# Mutating an antibody Fv against a TNase-like protein

The starting design is an antibody Fv whose VH and VL loops sit across helices, strands and loops of a TNase-like domain-containing protein.

Target sequence: MYQYKAKLIKIVDGDTVDALIDCGFSTFKKERIRLYGINTPECRTRDKEEKKRGLAAKARLKELIKEGKNEFVVETTIDKKGKYGRLLGQLFRTEDSLQSYNDILVNEGHAKEYYGGKK

Starting design: VH: EVQLVESGGGLVQPGGSLRLSCAASGFTIYNHAMHWVRQAPGKGLEWVARIQVFTGNTRYADSVKGRFTISADTSKNTAYLQMNSLRAEDTAVYYCAKIARENGGPALGVWGQGTLVTVSS VL: DIQMTQSPSSLSASVGDRVTITCRASQDISTKRYKYLAWYQQKPGKAPKLLIYWADKLYSGVPSRFSGSGSGTDFTLTISSLQPEDFATYYCQQVYRFPITFGQGTKVEIK

In silico complex, binder last:
């Protein structure tokens, strides 16, 4: 079980961010983080409707992180990396927050639940 | 149909131990937060513990820290509460509960029937 | 920790009465969009049932005579026309931050 303070580097899309993670002892690591358990519409697609929804999800995630002054908490497993070598995590405003940004995006209709990868 | 069924309650002496189980059906606990909430006879509700099963992240009420351990076994779709160093004030009905999520956020939408733990002094 | 205080501790009312229960948080439990308060109903010998989430949203299957309101630190559960099956104890709960805390409960009895 691991919680880390993090600072946003950039929003990649509605379910992926790059962040600087504070690992303690003045150790900082850049990681690409995939928001676990959700999927948002693709931002880079020829489907105009999907692209609109993808950009809306990305904008909403940006707004959420901005409200926390570009700082947030990442909750993840020690060595869990996703299919593409990304850290799988849940993002929270603070260490004591109950609702993740992952779940806010689902609650607001920007994301759908997603727990499996393709074979 | 989403259901939670608690078991493992009973009578135990102070200083003793019990393990409660919360068997889930109708959903997979891996993707959810699971909670324990207790209620002493004639008293109100007290939150005890939460596990976010995917990450293994746990949180505890101060009254139980160091004595109780929440855990989960995804192969059995079951959450557990290991209770050690039990005290008379731990006497309560213990409920497991699941967050409502899509139609209720972090509020507790599904509850088991409860299991009674009696710690006789 | 966030303390949740309900008022009254108990009340007696007749079928058809409008019943109001209040809940006060020791600190603000809202963000821009969300009010992190839930209400539960519990009948003797039964598990609690979720009534209201986000302070004012009715949970699935809950009768429309139940409603919630409030923001910041002050919240209200209203039963617009009390029915015989509404005999119960009602709890508020903050879900804003750990540790999760409940109000002490309000017992509703029929005269």

Residues are numbered sequentially along each chain, not by an antibody convention. CDR-H2 lies against the target strands carrying E75 and Q90, while CDR-H1 and CDR-H3 reach target Y36, E113 and Y115. VL meets the target loop from D96 to Q99 and the helix bearing E108.

All structures and effects come from comparing computed models, not from measurement. Each candidate is built on the current lead, initially the starting design, and replaces it only if predicted to be better.

## VH T55R + VL F98M

VH T55 hydrogen-bonds to target E75 and touches T76. VL F98 rests against target D96 and L98, with a backbone hydrogen bond to D96. The candidate is likely a far poorer binder than the starting design.

Methionine preserves the VL contacts, but arginine leaves E75 for target T77, and VH R101 loses its bond to target Y115. The long arginine may fit poorly beside the strand, although the mutations are not tested separately.

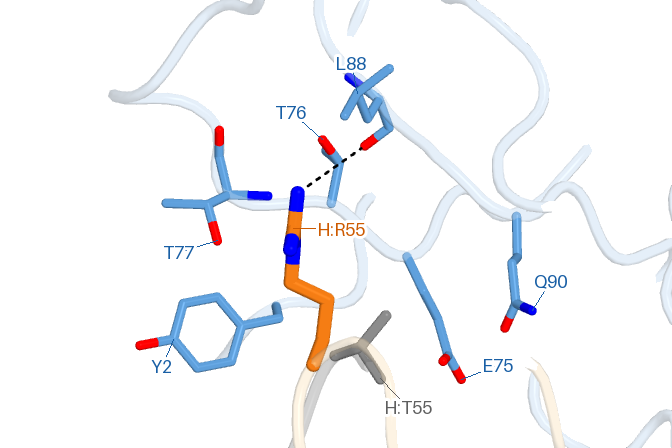
VH T55R near target E75, T76 and T77, with the old side chain gray, the new one orange and target residues blue. Here and below, any dashes link polar atoms that lie close in one sampled model; only those that persist from model to model count as bonds in the text.

## VH F54V + T55S

VH F54 lies against target Y36 and L88, while VH T55 bonds to target E75. With these mutations, predicted affinity rises, and the candidate becomes the current lead.

Valine touches target Y36 and T77 and gains a backbone hydrogen bond to I78. Serine keeps the E75 bond, though VH N57 loses its own. Smaller side chains may let CDR-H2 settle closer to the target backbone.

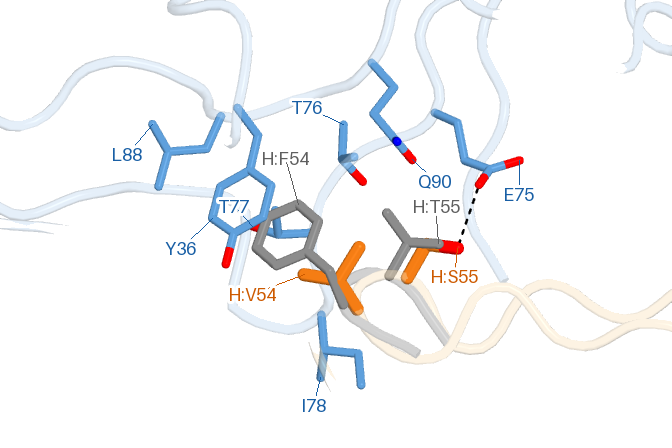
VH F54V + T55S beside target Y36, E75, T77 and I78.

## VH N31H + H32Y + VL F98L

VH N31 bonds to target Y36 and touches Y115, VH H32 has no steady contact, and VL F98 meets target D96 and L98. The computed verdict is improved binding, so all three mutations carry forward.

Histidine and leucine reproduce their predecessors' contacts, and tyrosine adds no steady one. Elsewhere, VH Q52 and N57 gain contacts with target E75, and VH E102 reaches target V106. A subtle repositioning could explain the gain, but no single mutation can claim it.

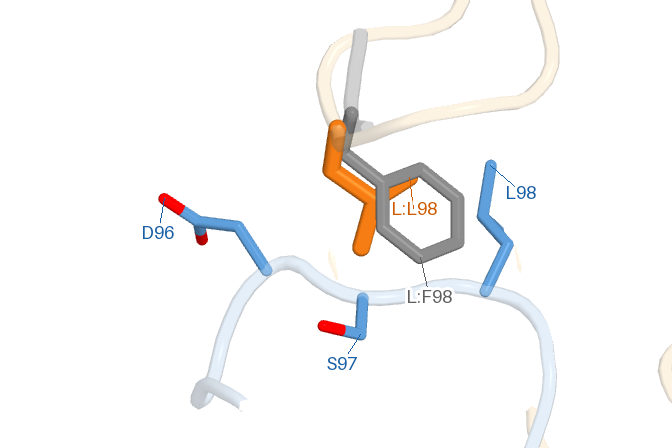
VL F98L beside target D96, S97 and L98.

## VH V54L + E102R

VH V54 touches target Y36 and T77 and bonds to the I78 backbone. VH E102 touches target V106, close to the like charge of E113. For predicted binding, the pair is neutral and is not kept.

Leucine adds target Q90 but loses the backbone bond, while arginine retains V106 and removes the like-charge pairing. Gains and losses may cancel.

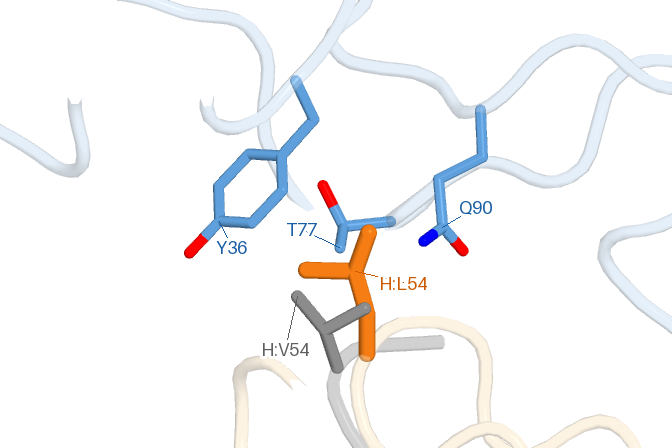
VH V54L among target Y36, T77 and Q90.

## VH N57V + G105S + VL R33Y

VH N57 bonds to target E75, and VH G105 has no steady contact. VL R33 forms a salt bridge with target E108 but also lies against the positive R60. This candidate is likely on par with the current lead, which stays.

Valine touches target M1, Q3 and E75, and serine finds no steady partner. Tyrosine trades the salt bridge for a hydrogen bond to target E63, perhaps an even exchange because it also relieves repulsion from R60.

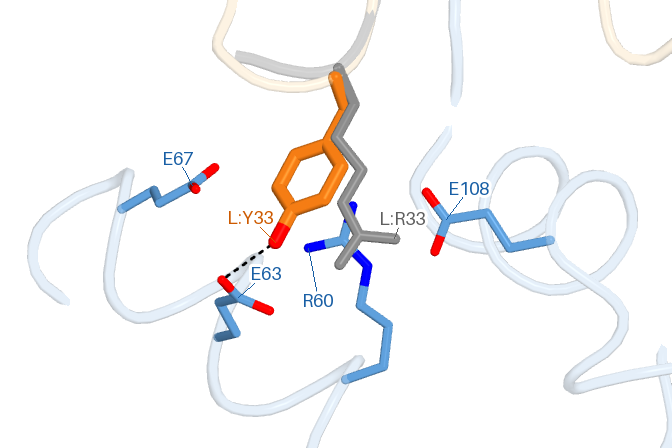
VL R33Y near target R60, E63 and E108.

## VH S55N + VL R33K

VH S55 bonds to and nestles against target E75, while VL R33 pairs with target E108. After these mutations, modelled affinity falls.

Lysine keeps both the salt bridge and the like-charge neighbor. Asparagine still bonds to E75 but leans toward target T77, and VH Q52 and N57 lose their packing against E75. The extra bulk may disturb CDR-H2.

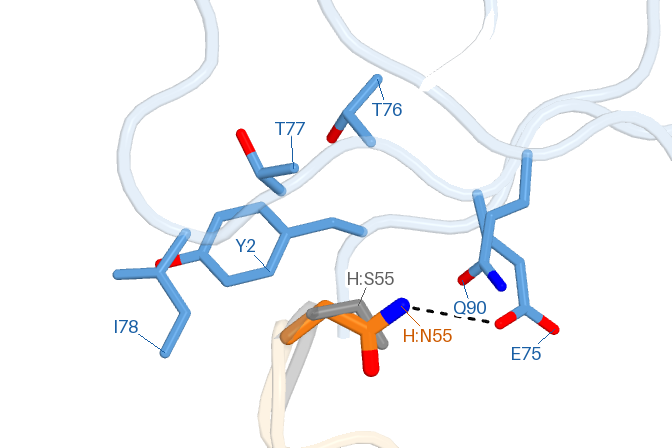
VH S55N beside target E75 and T77.

## VL Y34F + Y36A

VL Y34 touches target I104 and E108 and hydrogen-bonds to N107 and E108. VL Y36 lies against target Q99 and bonds to it. The predicted verdict is worsened binding.

Phenylalanine keeps the packing but lacks a hydroxyl for those bonds, and alanine has no steady contact. Together, the losses suggest that this polar surface favors rings that can also hydrogen-bond.

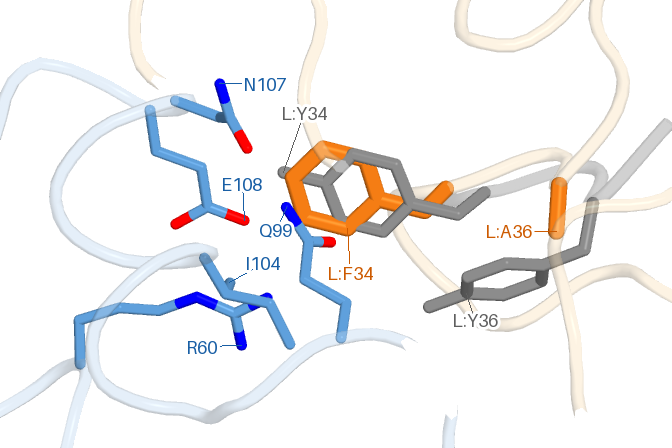
VL Y34F + Y36A facing target Q99, I104, N107 and E108.

## VH S55T + R59D + VL Y96F

VH S55 bonds to target E75. VH R59 bonds to the target E95 backbone and forms a salt bridge with D96, while VL Y96 only grazes that loop. The combination is predicted to be detrimental.

Threonine retains the E75 bond, phenylalanine remains peripheral, and VH R50 gains a salt bridge to E75. Aspartate, however, loses both arginine contacts. Placing a negative charge near an acidic loop is the most plausible cost.

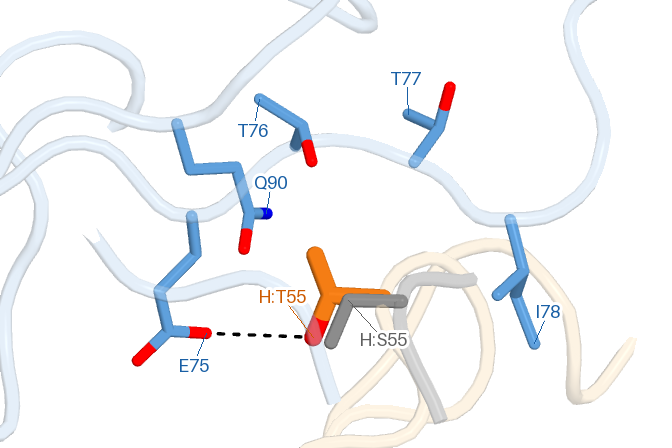
VH S55T beside target E75 and T76.

## VH S55H + VL I100G

VH S55 sits against target E75, and VL I100 against target L98. The candidate is likely a much poorer binder than the current lead.

Histidine bonds to target Q90 and the E75 backbone, but VH V54 loses target T77 and I78. Glycine all but abandons target L98. The new bonds apparently cannot repay a disturbed CDR-H2 and lost hydrophobic contact.

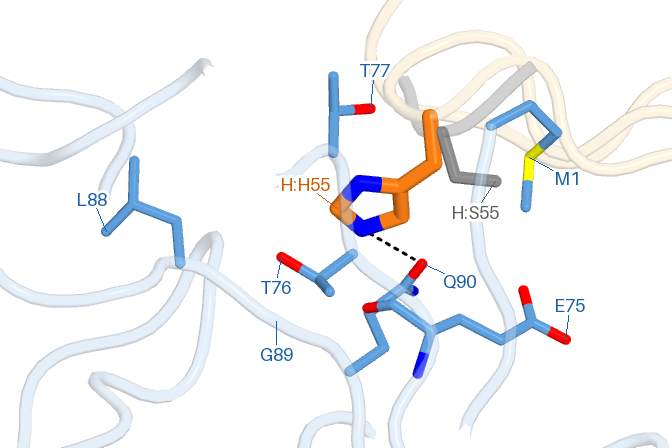
VH S55H among target E75, T76 and Q90.

## VH S55R + VL Y36Q

VH S55 and VL Y36 hydrogen-bond to target E75 and Q99, respectively. With both replaced, predicted affinity falls sharply.

Arginine stretches across target Y2, T76 and T77, again without pairing with E75, and VH V54 loses its backbone bond to target I78. Glutamine makes no steady contact. Crowding in VH and a missing ring in VL may both contribute.

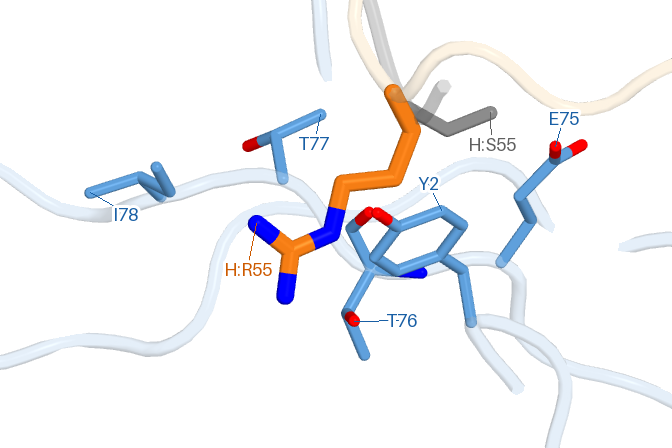
VH S55R near target Y2, E75, T76 and T77.

## VL R97L + I100Y

VL R97 rests against target D96, and VL I100 against target L98. The computed verdict is greatly worsened binding.

The model cannot place this candidate reliably, so its contacts cannot explain the result. Removing a positive charge near D96 and adding a bulky ring near L98 are both possible causes.

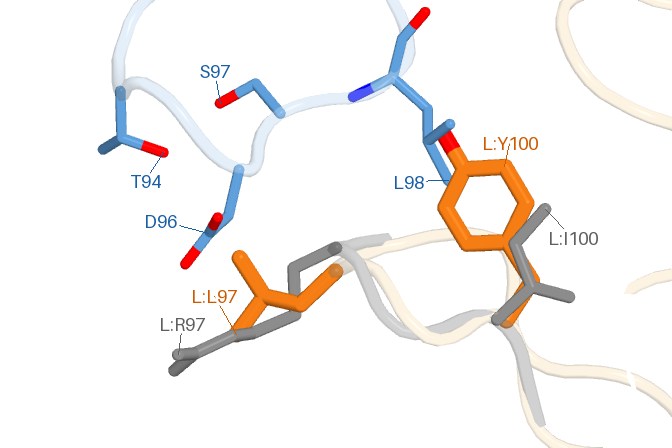
VL R97L + I100Y laid onto the earlier design's pose, near target D96 and L98.

## VH N57V + I99P

VH N57 bonds to target E75, while VH I99 has no steady target contact. The pair is predicted to be beneficial, and the candidate becomes the current lead.

Valine again touches target M1, Q3 and E75, and VH Q52 shifts from E75 to target Q90. Proline makes no steady contact but may stiffen the base of CDR-H3. Since N57V also appeared in a neutral candidate, its broader contact need not explain the gain.

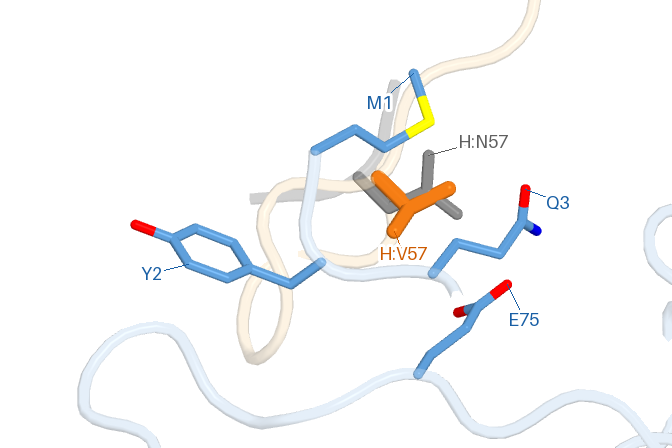
VH N57V beside target M1, Q3 and E75.

## VH V57N + VL W54F

VH V57 touches target M1, Q3 and E75, and VL W54 lies against target Q99. The candidate is likely on par with the current lead and is set aside.

Asparagine restores its E75 bond, and phenylalanine keeps the Q99 contact. Both positions appear tolerant, which hints that VH P99 contributes to the preceding gain without proving it.

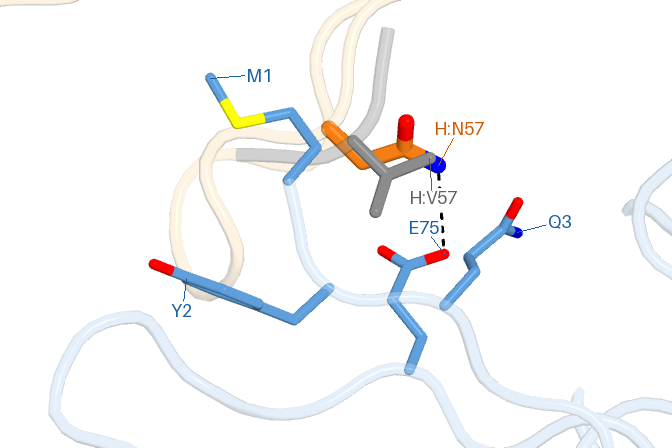
VH V57N beside target M1, Q3 and E75.

## VH S55A + V57P + R59K

VH S55 now touches target E75 without a steady hydrogen bond. VH V57 spans target M1, Q3 and E75, and VH R59 holds target E95 and D96. These mutations lower the expected affinity.

Alanine retains E75, but proline loses M1 and Q3 and may strain the backbone. Lysine keeps the D96 salt bridge without the E95 backbone bond, suggesting that arginine supplies more than charge.

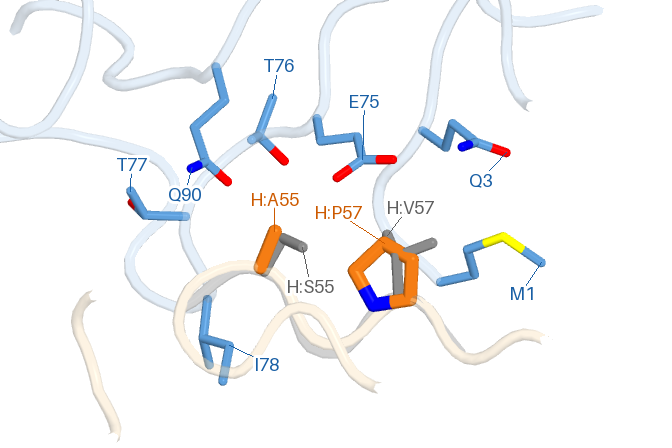
VH S55A + V57P near target M1, Q3 and E75.

## VH T58L + R101I

VH T58 brushes target M1. VH R101 touches target D103, forms a salt bridge with E113 and bonds to Y115. The modelled verdict is worsened binding.

Leucine has no steady contact, and isoleucine retains only D103. A hydrocarbon side chain cannot replace arginine's polar interactions, which probably accounts for the decline.

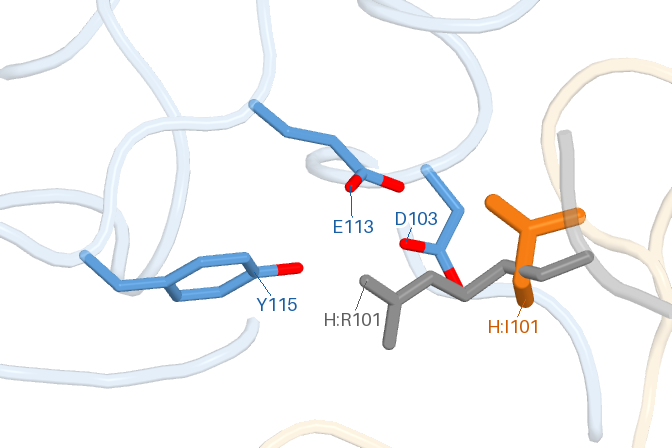
VH R101I facing target D103, E113 and Y115.

## VH R59W + VL Y34Q + L98F

VH R59 holds target E95 and D96, VL Y34 bonds to target N107 and E108, and VL L98 meets target D96 and L98. For predicted binding, the combination is detrimental.

Tryptophan lies against the acidic loop without arginine's bonds, and glutamine scarcely reaches E108. Phenylalanine adds target S97, apparently too little to offset those polar losses.

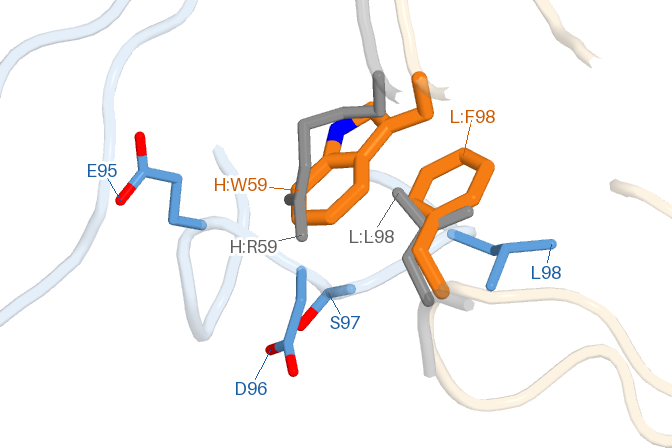
VH R59W + VL L98F along target E95, D96, S97 and L98.

## VL Y34L + L98F

VL Y34 bonds to target N107 and E108, while VL L98 rests against target D96 and L98. This candidate is likely a poorer binder than the current lead.

Phenylalanine again adds target S97. The new leucine touches only target I104, and VL R33 loses its salt bridge to E108. Every replacement tried for VL Y34 loses its hydrogen bonds, a plausible shared cause, although each comes with other mutations.

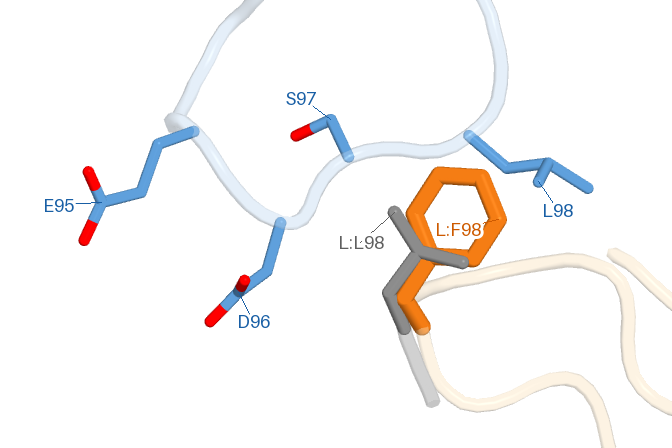
VL L98F beside target D96, S97 and L98.

## The final design

The best design follows from VH N57V + I99P and is predicted to bind far better than the start, with a confidently modelled interface. It carries VH N31H + H32Y + F54V + T55S + N57V + I99P and VL F98L.

Final design: VH: EVQLVESGGGLVQPGGSLRLSCAASGFTIYHYAMHWVRQAPGKGLEWVARIQVVSGVTRYADSVKGRFTISADTSKNTAYLQMNSLRAEDTAVYYCAKPARENGGPALGVWGQGTLVTVSS VL: DIQMTQSPSSLSASVGDRVTITCRASQDISTKRYKYLAWYQQKPGKAPKLLIYWADKLYSGVPSRFSGSGSGTDFTLTISSLQPEDFATYYCQQVYRLPITFGQGTKVEIK

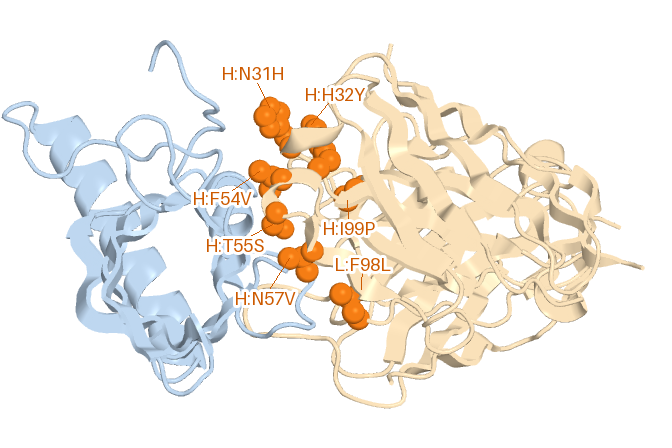
The whole final complex, with the target pale blue, the binder pale orange and side chains that differ from the start as orange spheres.

## What the target wants from a binder

Because every candidate combines mutations, preferences at single positions remain inferences. Near target E75 to I78, the predictions favor compact side chains: valine at VH 54, where leucine also seems tolerated, and serine at VH 55. VH 57 accepts valine or asparagine. Behind the interface, proline at VH 99 may help.

The predictions also favor arginine at VH 59 for target E95 and D96, and at VH 101 for target E113 and Y115. Tyrosines at VL 34 and 36 suit target N107, E108 and Q99 by combining packing with hydrogen bonds. Around target D96 and L98, the favored VL set is R97, L98 and I100.

The changes to avoid, on these predictions, are bulk at VH 55, loss of the VH arginines or VL tyrosines just named, and drastic size changes at VL 100. Added contacts elsewhere do not appear to make up for them.